Mutating a nanobody against a bacterial acyl-CoA thioesterase

The target is a bacterial acyl-CoA thioesterase, with this sequence: MKSPIYSHKIKTRYAETDKMGFIHHSVYLIYLEEARTLLWESIGYPYYKMEEEGYFVVVLSTNLEYKKPSFYGDILRIDILKIEDNGITFDYYYSIYNETKNYLSVFAKTRHAFLNSEKKLIRIPKNINEIVKKFI

The starting nanobody, numbered sequentially along its chain, is: QVQLQESGGGLVQPGGSLRLSCIASGRTFLVRRYGWFRQVPGKERTFVSGILYLSETKYYVNSVKGRFTISRDRAKNTVYLQMNSLKPEDTAVYYCAAPLVGEFYRYWGQGTQVTVSS

In silico complex, binder last:
């Protein structure tokens, strides 16, 4: 049980909720994407730089387990717990903690791959793989 | 499908300012971030600035940091690029772009010309 690789906090907004005040289940995917994007920015290797170098990240699958709902005005902490290299694919593991109500809200996993500029599947670029290995 | 339309380009003297706008329409709930790119004739488009949809975290290439500011108006589905202290090297066609989740920047506007000259 190690410290998360990266943590990102967000305050939920009214537009993100349904009529019962629950954060819509699909909005959590956006929180996960923002956490990934901010992680790579914090490392100094943002996605737009990868794309300029001809490396394009795509999402292959997502899995979310909704343990407890979150509501308008809650403070959520999105933790990236682990990055797992599977060769051609790599996975992020996440938790979303509701800091306002003090409970675990969501577990999540996303699976990714790289494409080159010709939209062909490639293995993780070597320079990027060196960075990912630091978070295994 | 998302449609993007830029406006606000024009001719300006060095040191001047312009504000570009990008109005998004269609299935805008699919958009997860917005980016501004620019293209000089004969060159590939290059990234300028981006903004995340929910957190509104902002990105800038080094050559524009401190001079350009990206922002958005959620009610109008509009993204702005405030360009201050403009230089001749900022002359380009500026494009607004948006990716789908898990895809490249797929949706592009038609572009707006910015010309910085005496």
């Amino acid at each position: 049980m190690k410290s998360p690789i990266y943590s990102h906090k967000i305050k939920t907004r009214y537009a993100e909720t349904d009529k019962m005040g629950f954060i819509h289940h699909s909005v959590y995917l956006i929180y996960l994407e923002e956490a990934r994007t901010l992680l790579w920015e914090s490392i100094g290797y943002p996605y737009y730089k990868m794309e300029e170098e001809g490396y394009f990240v795509v999402v292959l699958s997502t899995n979310l387990e909704y343990k407890k709902p979150s509501f308008y005005g809650d403070i959520l902490r999105i933790d990236i717990l682990k990055i797992e290299d599977n060769g051609i694919t790599f996975d992020y593991y996440y938790s979303i903690y509701n800091e306002t109500k003090n409970y675990l809200s969501v577990f999540a996993k996303t699976r990714h791959a790289f494409l080159n500029s010709e939209k062909k599947l490639i293995r993780i670029p070597k320079n990027i793989n060196e960075i990912v290995k630091k978070f295994i | 499908q998302v449609q993007l339309q830029e406006s606000g380009g024009g001719l300006v003297q060095p040191g001047g300012s312009l504000r570009l706008s990008c109005i998004a329409s269609g299935r805008t709930f699919l958009v997860r971030r917005y980016g501004w790119f620019r293209q000089v004739p004969g060159k590939e488009r290059t990234f300028v600035s981006g903004i995340l949809y929910l957190s509104e975290t902002k990105y800038y290439v080094n050559s524009v940091k401190g001079r350009f500011t990206i922002s958005r108006d959620r009610a109008k589905n509009t993204v702005y690029l405030q360009m201050n202290s403009l230089k001749p090297e900022d002359t380009a066609v500026y494009y607004c772009a948006a990716p789908l989740v898990g895809e490249f920047y797929r949706y592009w506007g038609q572009g707006t010309q910015v010309t910085v000259s005496s």

All structures and binding effects here are model predictions, so experiments might show something different.

Round 1 makes Arg32Tyr/Leu54Ala, which outperforms the starting design in silico and becomes the current lead. In CDR1, tyrosine takes over arginine's packing against target Ile30 and Glu33. In CDR2, alanine gives up leucine's contacts with target Glu16 and Ile30 but keeps Tyr31 and a backbone hydrogen bond to Glu34. It also reaches target Ile10 and forms a backbone hydrogen bond with Arg13, suggesting that a smaller side chain lets the loop settle closer.

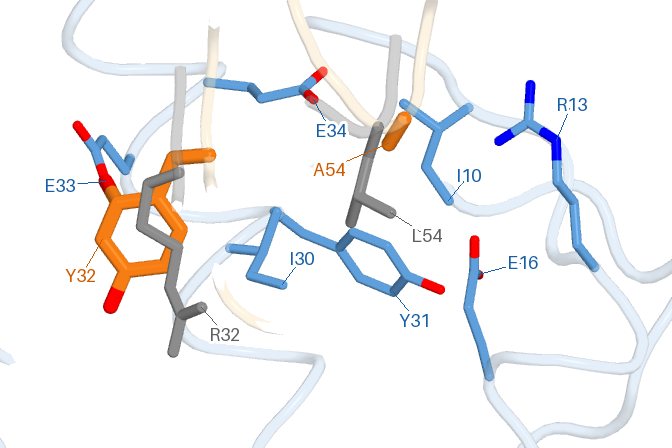
Leu54Ala and Arg32Tyr near target Arg13, Ile30, Glu33 and Glu34, with old side chains gray, new ones orange and target residues blue. Dashes in these pictures mark polar contacts in a single prediction; a bond that most other predictions lack is treated as absent in the text.

Round 2 tries Ser55Asp/Tyr59Leu/Glu103Asp, and computed binding drops sharply, leaving no reliable pose. In the current lead, Ser55 hydrogen-bonds to target Glu34 and Tyr59 rests on target Glu41, while Glu103 hardly makes contact. Placing aspartate beside Glu34 plausibly replaces a hydrogen bond with charge repulsion.

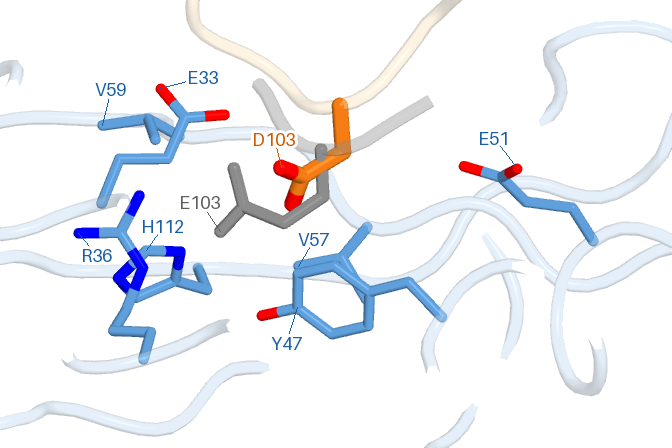
Glu103Asp with target Glu33, Arg36 and Val57.

In round 3, Tyr32Glu/Gly102Glu/Glu103Leu underperforms in silico, and its placement is uncertain. CDR3 residues 102 and 103 only graze the target around Glu33, whereas Tyr32 lies against it. Both new glutamates could therefore bring negative charge to an already acidic spot.

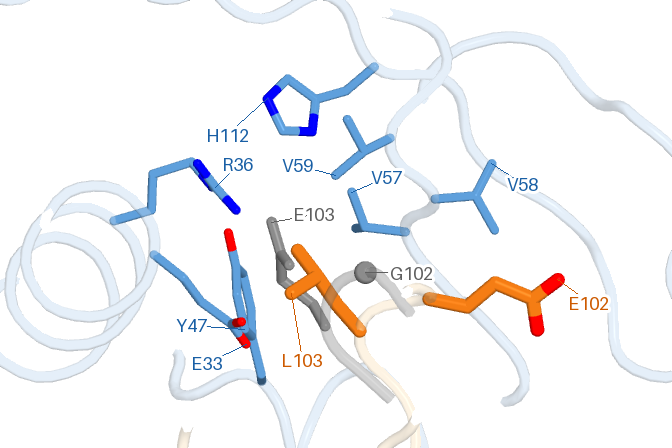
Gly102Glu and Glu103Leu with target Glu33, Val57 and Val58.

Round 4, Phe29Leu/Leu52Asn, ranks far worse and yields no dependable complex. Phe29 only brushes target Ile30, but CDR2's Leu52 sits on the helix bearing Glu34 and Leu38. Polar asparagine is probably a poor substitute in that nonpolar packing.

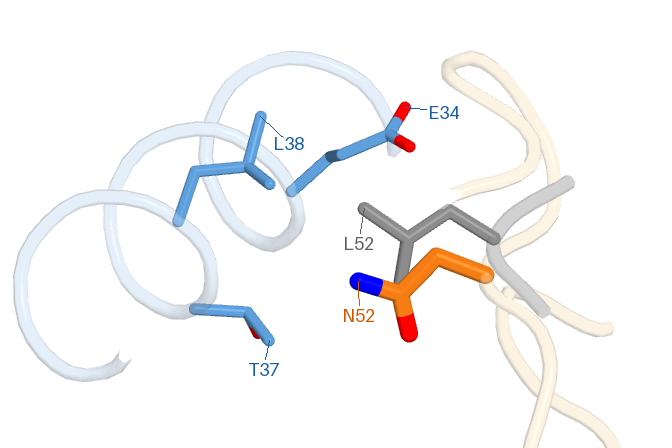
Leu52Asn with target Glu34, Thr37 and Leu38.

With Ala54Gly/Phe104Ile in round 5, computed binding falls steeply and the pose becomes unclear. Glycine removes the methyl group by target Ile10 and Tyr31, and may loosen a backbone that hydrogen-bonds to the target. Isoleucine replaces a CDR3 ring that lay on target Glu51, Phe56 and Val58. The two effects cannot be separated here.

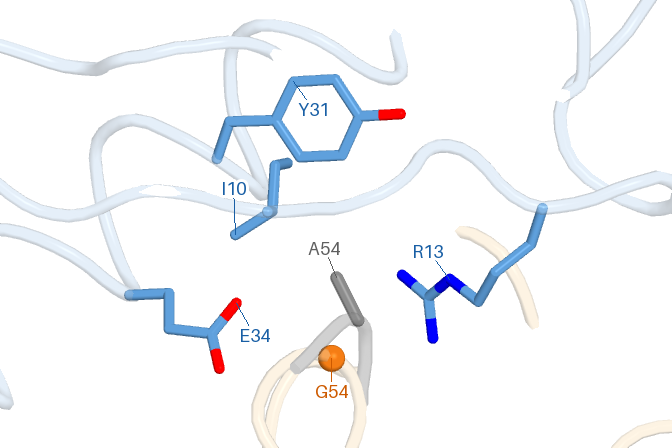
Ala54Gly with target Ile10, Arg13, Tyr31 and Glu34.

Round 6 brings Pro99Lys/Arg106Tyr, which is predicted to be helpful and becomes the current lead. Neither original CDR3 residue has a stable contact. Now Lys99 forms a salt bridge with target Glu51, and Tyr106 both packs against and hydrogen-bonds to that glutamate. Nearby, the binder's Phe104 picks up target Leu115. The gain likely comes from giving Glu51 complementary partners.

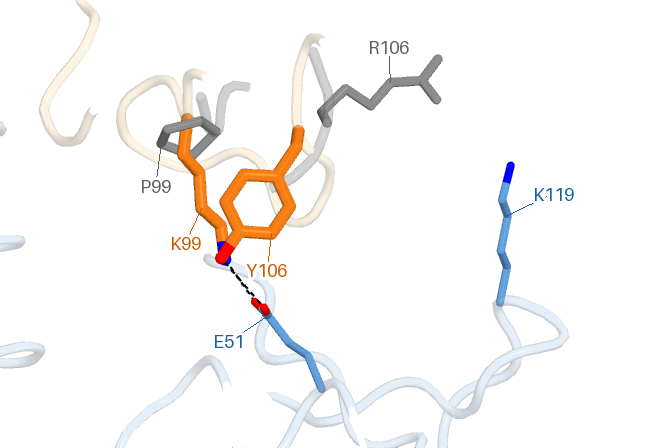
Arg106Tyr and Pro99Lys with target Glu51 and Lys119.

Round 7 tests Arg33Ile/Ala54Pro, which is far inferior by the score and has no trustworthy pose. Arg33 only skims target Thr37, Tyr47 and Tyr48, though its charge may suit this acidic surface. Ala54 binds target Arg13 and Glu34 through its backbone in the model, and proline, which is rigid and lacks an amide hydrogen, could disrupt that arrangement.

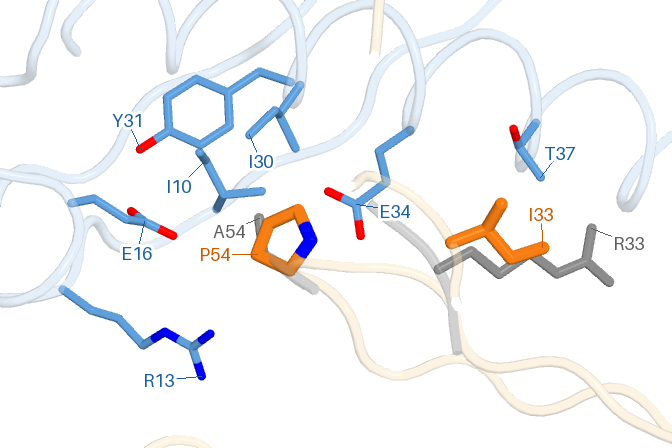
Ala54Pro and Arg33Ile with target Arg13, Tyr31, Glu34 and Thr37.

In round 8, Tyr32Arg/Ala54Leu/Phe104Ile ranks much worse. Arg32 makes a salt bridge with target Glu33, and Leu54 adds packing while keeping the backbone bonds. However, the binder's Tyr53 loses target Glu16, its Phe29 loses Val27, and position 104 lets go of Leu115 and Lys119. Added contacts at a mutated site can come with losses around it.

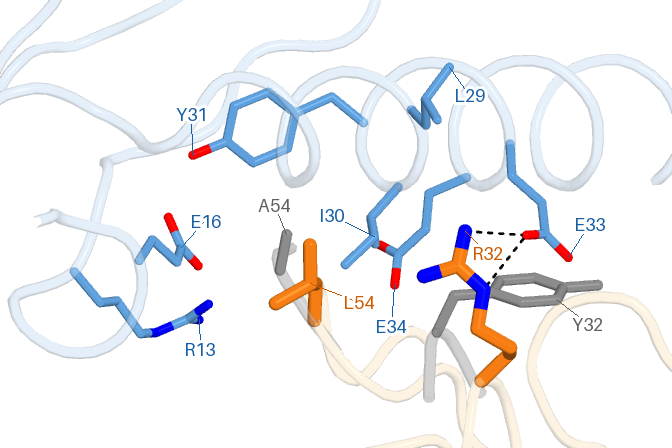
Ala54Leu and Tyr32Arg with target Glu16, Ile30, Glu33 and Glu34.

Round 9, Tyr32Asp/Leu52Ile, is predicted to be very harmful, and no clear pose emerges. Aspartate puts an acid where tyrosine met target Glu33. Isoleucine stays hydrophobic but branches closer to the backbone, which may spoil leucine's fit against target Glu34, Thr37 and Leu38.

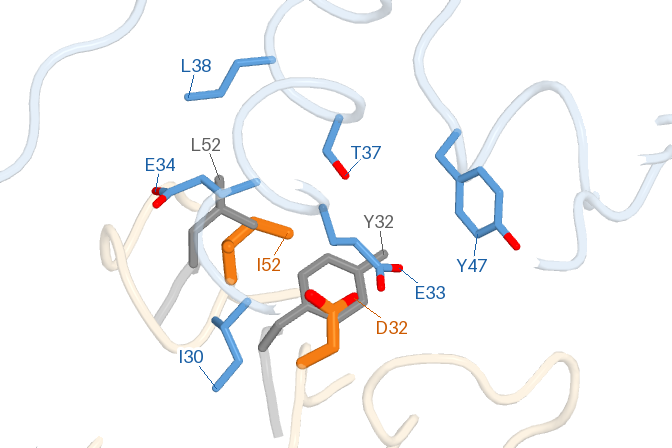
Tyr32Asp and Leu52Ile with target Glu33, Glu34, Thr37 and Leu38.

Round 10 combines Leu52Phe/Ala54Gly/Tyr59Arg, and computed binding goes far down, with the complex left uncertain. Phenylalanine may be too bulky against the target helix, and glycine again removes the methyl beside Tyr31. Arginine could in principle pair with target Glu41, where Tyr59 rests, but no benefit is visible in this combination.

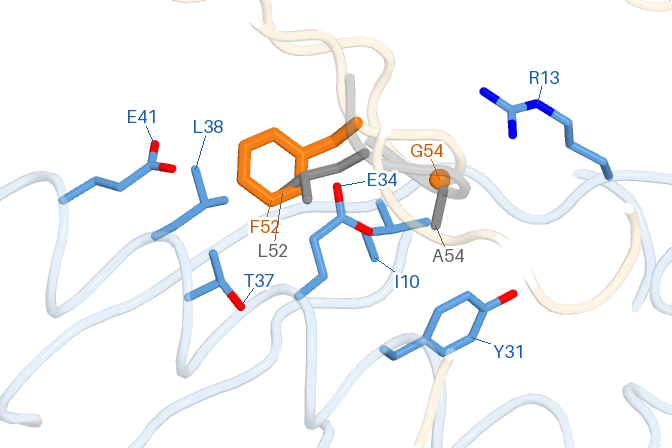
Leu52Phe and Ala54Gly with target Tyr31, Glu34 and Leu38.

For round 11, Phe29Asn/Leu52Asn underperforms badly in silico and gives no reliable placement. It replaces the nonpolar side chains that lie on target Val27 and Leu38. Every substitution of Leu52 has accompanied a large drop, which points to a need for leucine's shape, although none is tested alone.

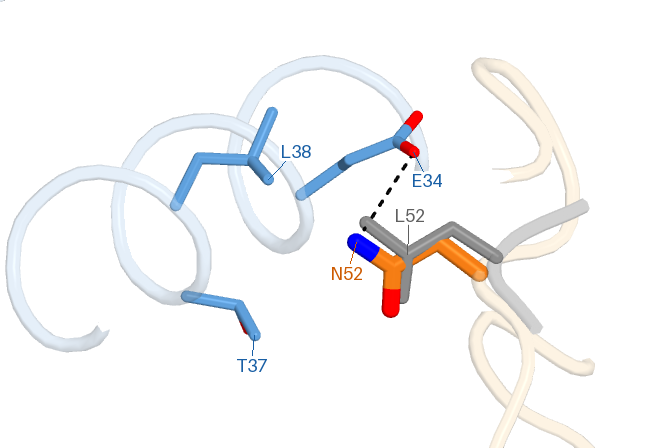
Leu52Asn beside target Glu34, Thr37 and Leu38.

Round 12 introduces Tyr53Ser/Leu100Ala/Phe104Ile, which is superior by the score and is carried forward. Ser53 keeps the backbone hydrogen bond to target Glu34 but sheds tyrosine's contacts with Glu16 and Ile30, and the binder's Leu30 now packs against Ile30. Position 100 has no lasting contact either way, and Ile104 retains only target Val58. With so much contact lost, the gain is hard to explain. It does show that Ile104 can be tolerated, shifting suspicion in rounds 5 and 8 toward the accompanying mutations.

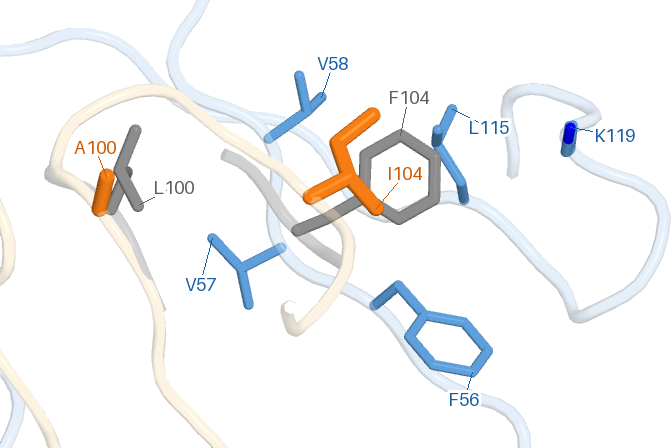
Phe104Ile and Leu100Ala with target Phe56, Val58, Leu115 and Lys119.

In round 13, Tyr32Leu/Gly102Lys ranks worse. Leucine packs on target Ile30 and Glu33 but cannot supply tyrosine's hydrogen bond to Glu33, and Lys102 merely brushes target Leu29. The binder's Arg33 gains a salt bridge to Glu33, while Lys99 loses its bridge to Glu51 and Leu30 slips off Ile30. These losses may outweigh the new pairing.

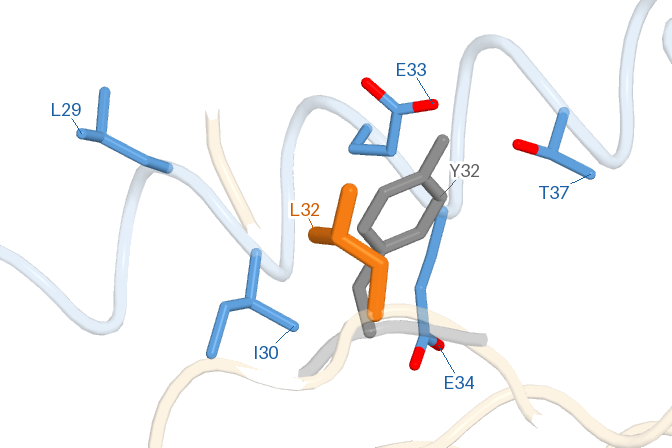
Tyr32Leu with target Ile30, Glu33 and Glu34.

Round 14 makes Phe29Ser/Glu56Asp, and computed binding goes up, so this is now the current lead. Ser29 abandons the ring's contact with target Val27 and only grazes Ile30. The shorter Asp56 preserves the salt bridge to target Arg13. Meanwhile the binder's Ala54 regains Ile10 and Leu52 loses Thr37, so a small repositioning of CDR2 may contribute.

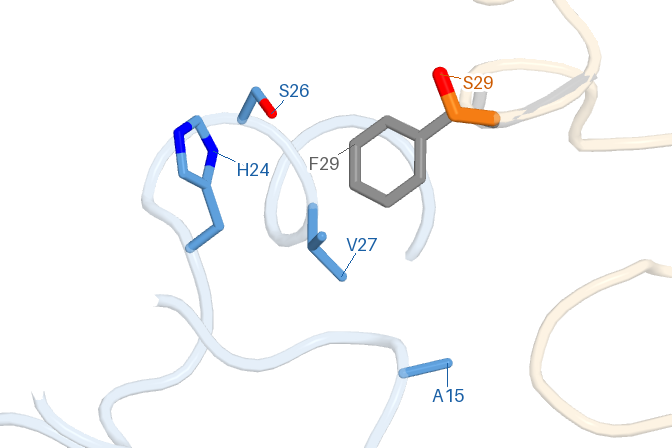
Phe29Ser with target Ser26 and Val27.

Round 15, Glu103Gln/Tyr106Arg, is inferior by the score. Neither residue at 103 holds a steady contact. Arg106 forms a salt bridge with target Glu51 in place of tyrosine's hydrogen bond and packing. Since Lys99 already supplies a positive partner in the current lead, a ring may be more useful than another charge.

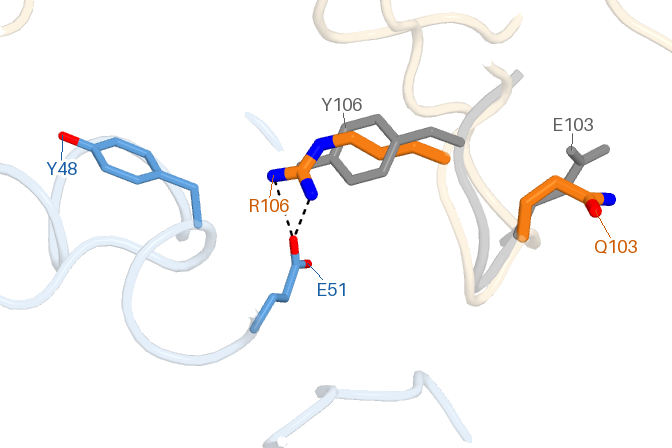
Tyr106Arg and Glu103Gln with target Tyr48 and Glu51.

Round 16 tries Leu30Asn/Tyr34Met/Glu103Ser, which is predicted to be harmless but no better, so the current lead stays. Asn30 largely loses leucine's packing on target Ile30, and binder positions 34 and 103 remain without stable contacts. Possibly in compensation, Gly102 gains a backbone hydrogen bond to target Glu33 and Ile104 reaches Lys119.

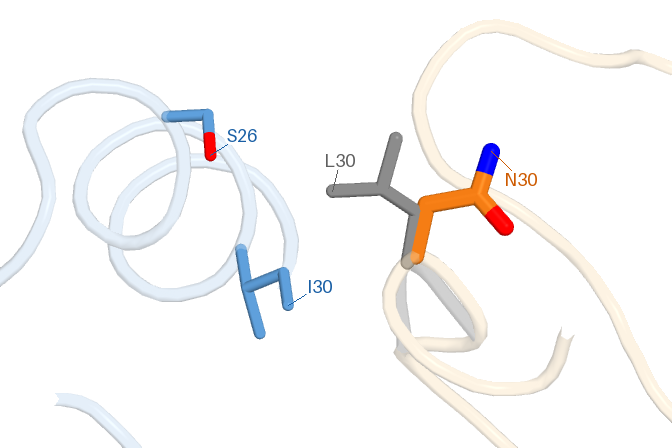
Leu30Asn with target Ser26 and Ile30.

In round 17, Tyr32Arg/Ala54Leu ranks far worse. Arg32 exchanges the hydrogen bond to target Glu33 for a salt bridge and loses Ile30. Leu54 keeps the backbone bonds and adds packing on target Ile30 and Glu34 but loses Ile10, while the binder's Val101 leaves Leu29. Reversing round 1 thus confirms that the tyrosine and alanine pair matters to the prediction, without showing which matters more.

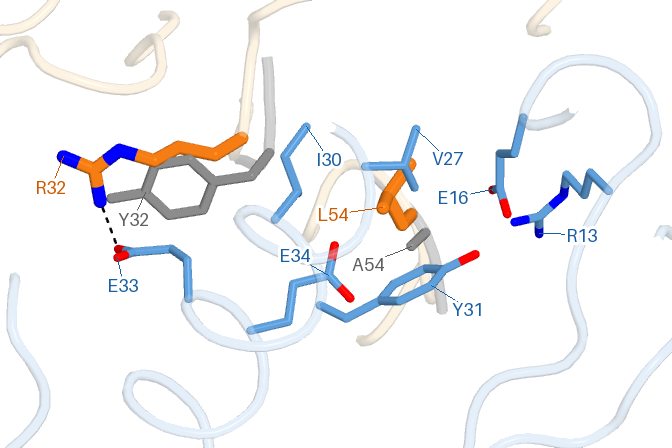
Ala54Leu and Tyr32Arg with target Arg13, Ile30, Tyr31 and Glu33.

The best design overall comes from round 14 and carries Phe29Ser/Arg32Tyr/Tyr53Ser/Leu54Ala/Glu56Asp/Pro99Lys/Leu100Ala/Phe104Ile/Arg106Tyr. It ranks far better than the start, and its interface is predicted with confidence.

Its sequence is: QVQLQESGGGLVQPGGSLRLSCIASGRTSLVYRYGWFRQVPGKERTFVSGILSASDTKYYVNSVKGRFTISRDRAKNTVYLQMNSLKPEDTAVYYCAAKAVGEIYYYWGQGTQVTVSS

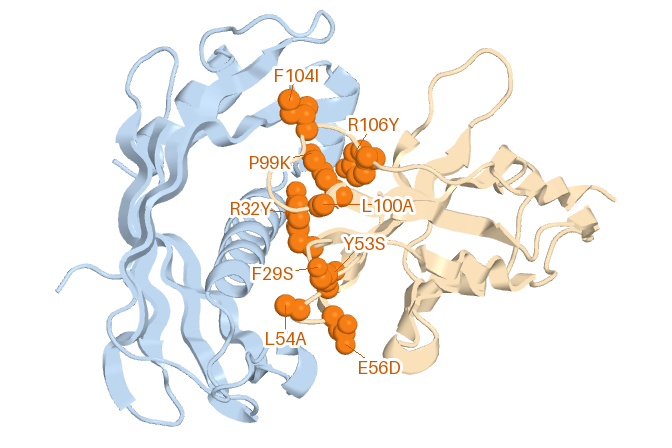
The whole final complex, with the target pale blue, the binder pale orange and side chains that differ from the start as orange spheres.

The predictions favor a binder that fits CDR2 closely against the target's acidic helix. Leu52 covers target Glu34 and Leu38, while Ser53, Ala54 and Ser55 hydrogen-bond to Glu34 through the backbone, aided by the Ser55 hydroxyl. Alanine is the preferred size at 54, beside target Ile10 and Tyr31, and an acid at 56 pairs with target Arg13. In CDR1, tyrosine at 32 offers both packing and a hydrogen bond to target Glu33.

Target Glu51 forms another anchor, met by the binder's positive Arg33 and Lys99 and its aromatic Tyr106. Binder Phe47 and Tyr59 cover target Tyr48, and a hydrophobic residue at 104 rests on Val58. Binder positions 29, 30, 34, 100 and 103 appear more forgiving.

The predictions disfavor designs that put acids at 32 or 55, replace Leu52, or use glycine, proline or leucine at 54, though all these lessons come from combined mutations. They also caution against trading tyrosine for arginine at 32 or 106 just to gain a salt bridge.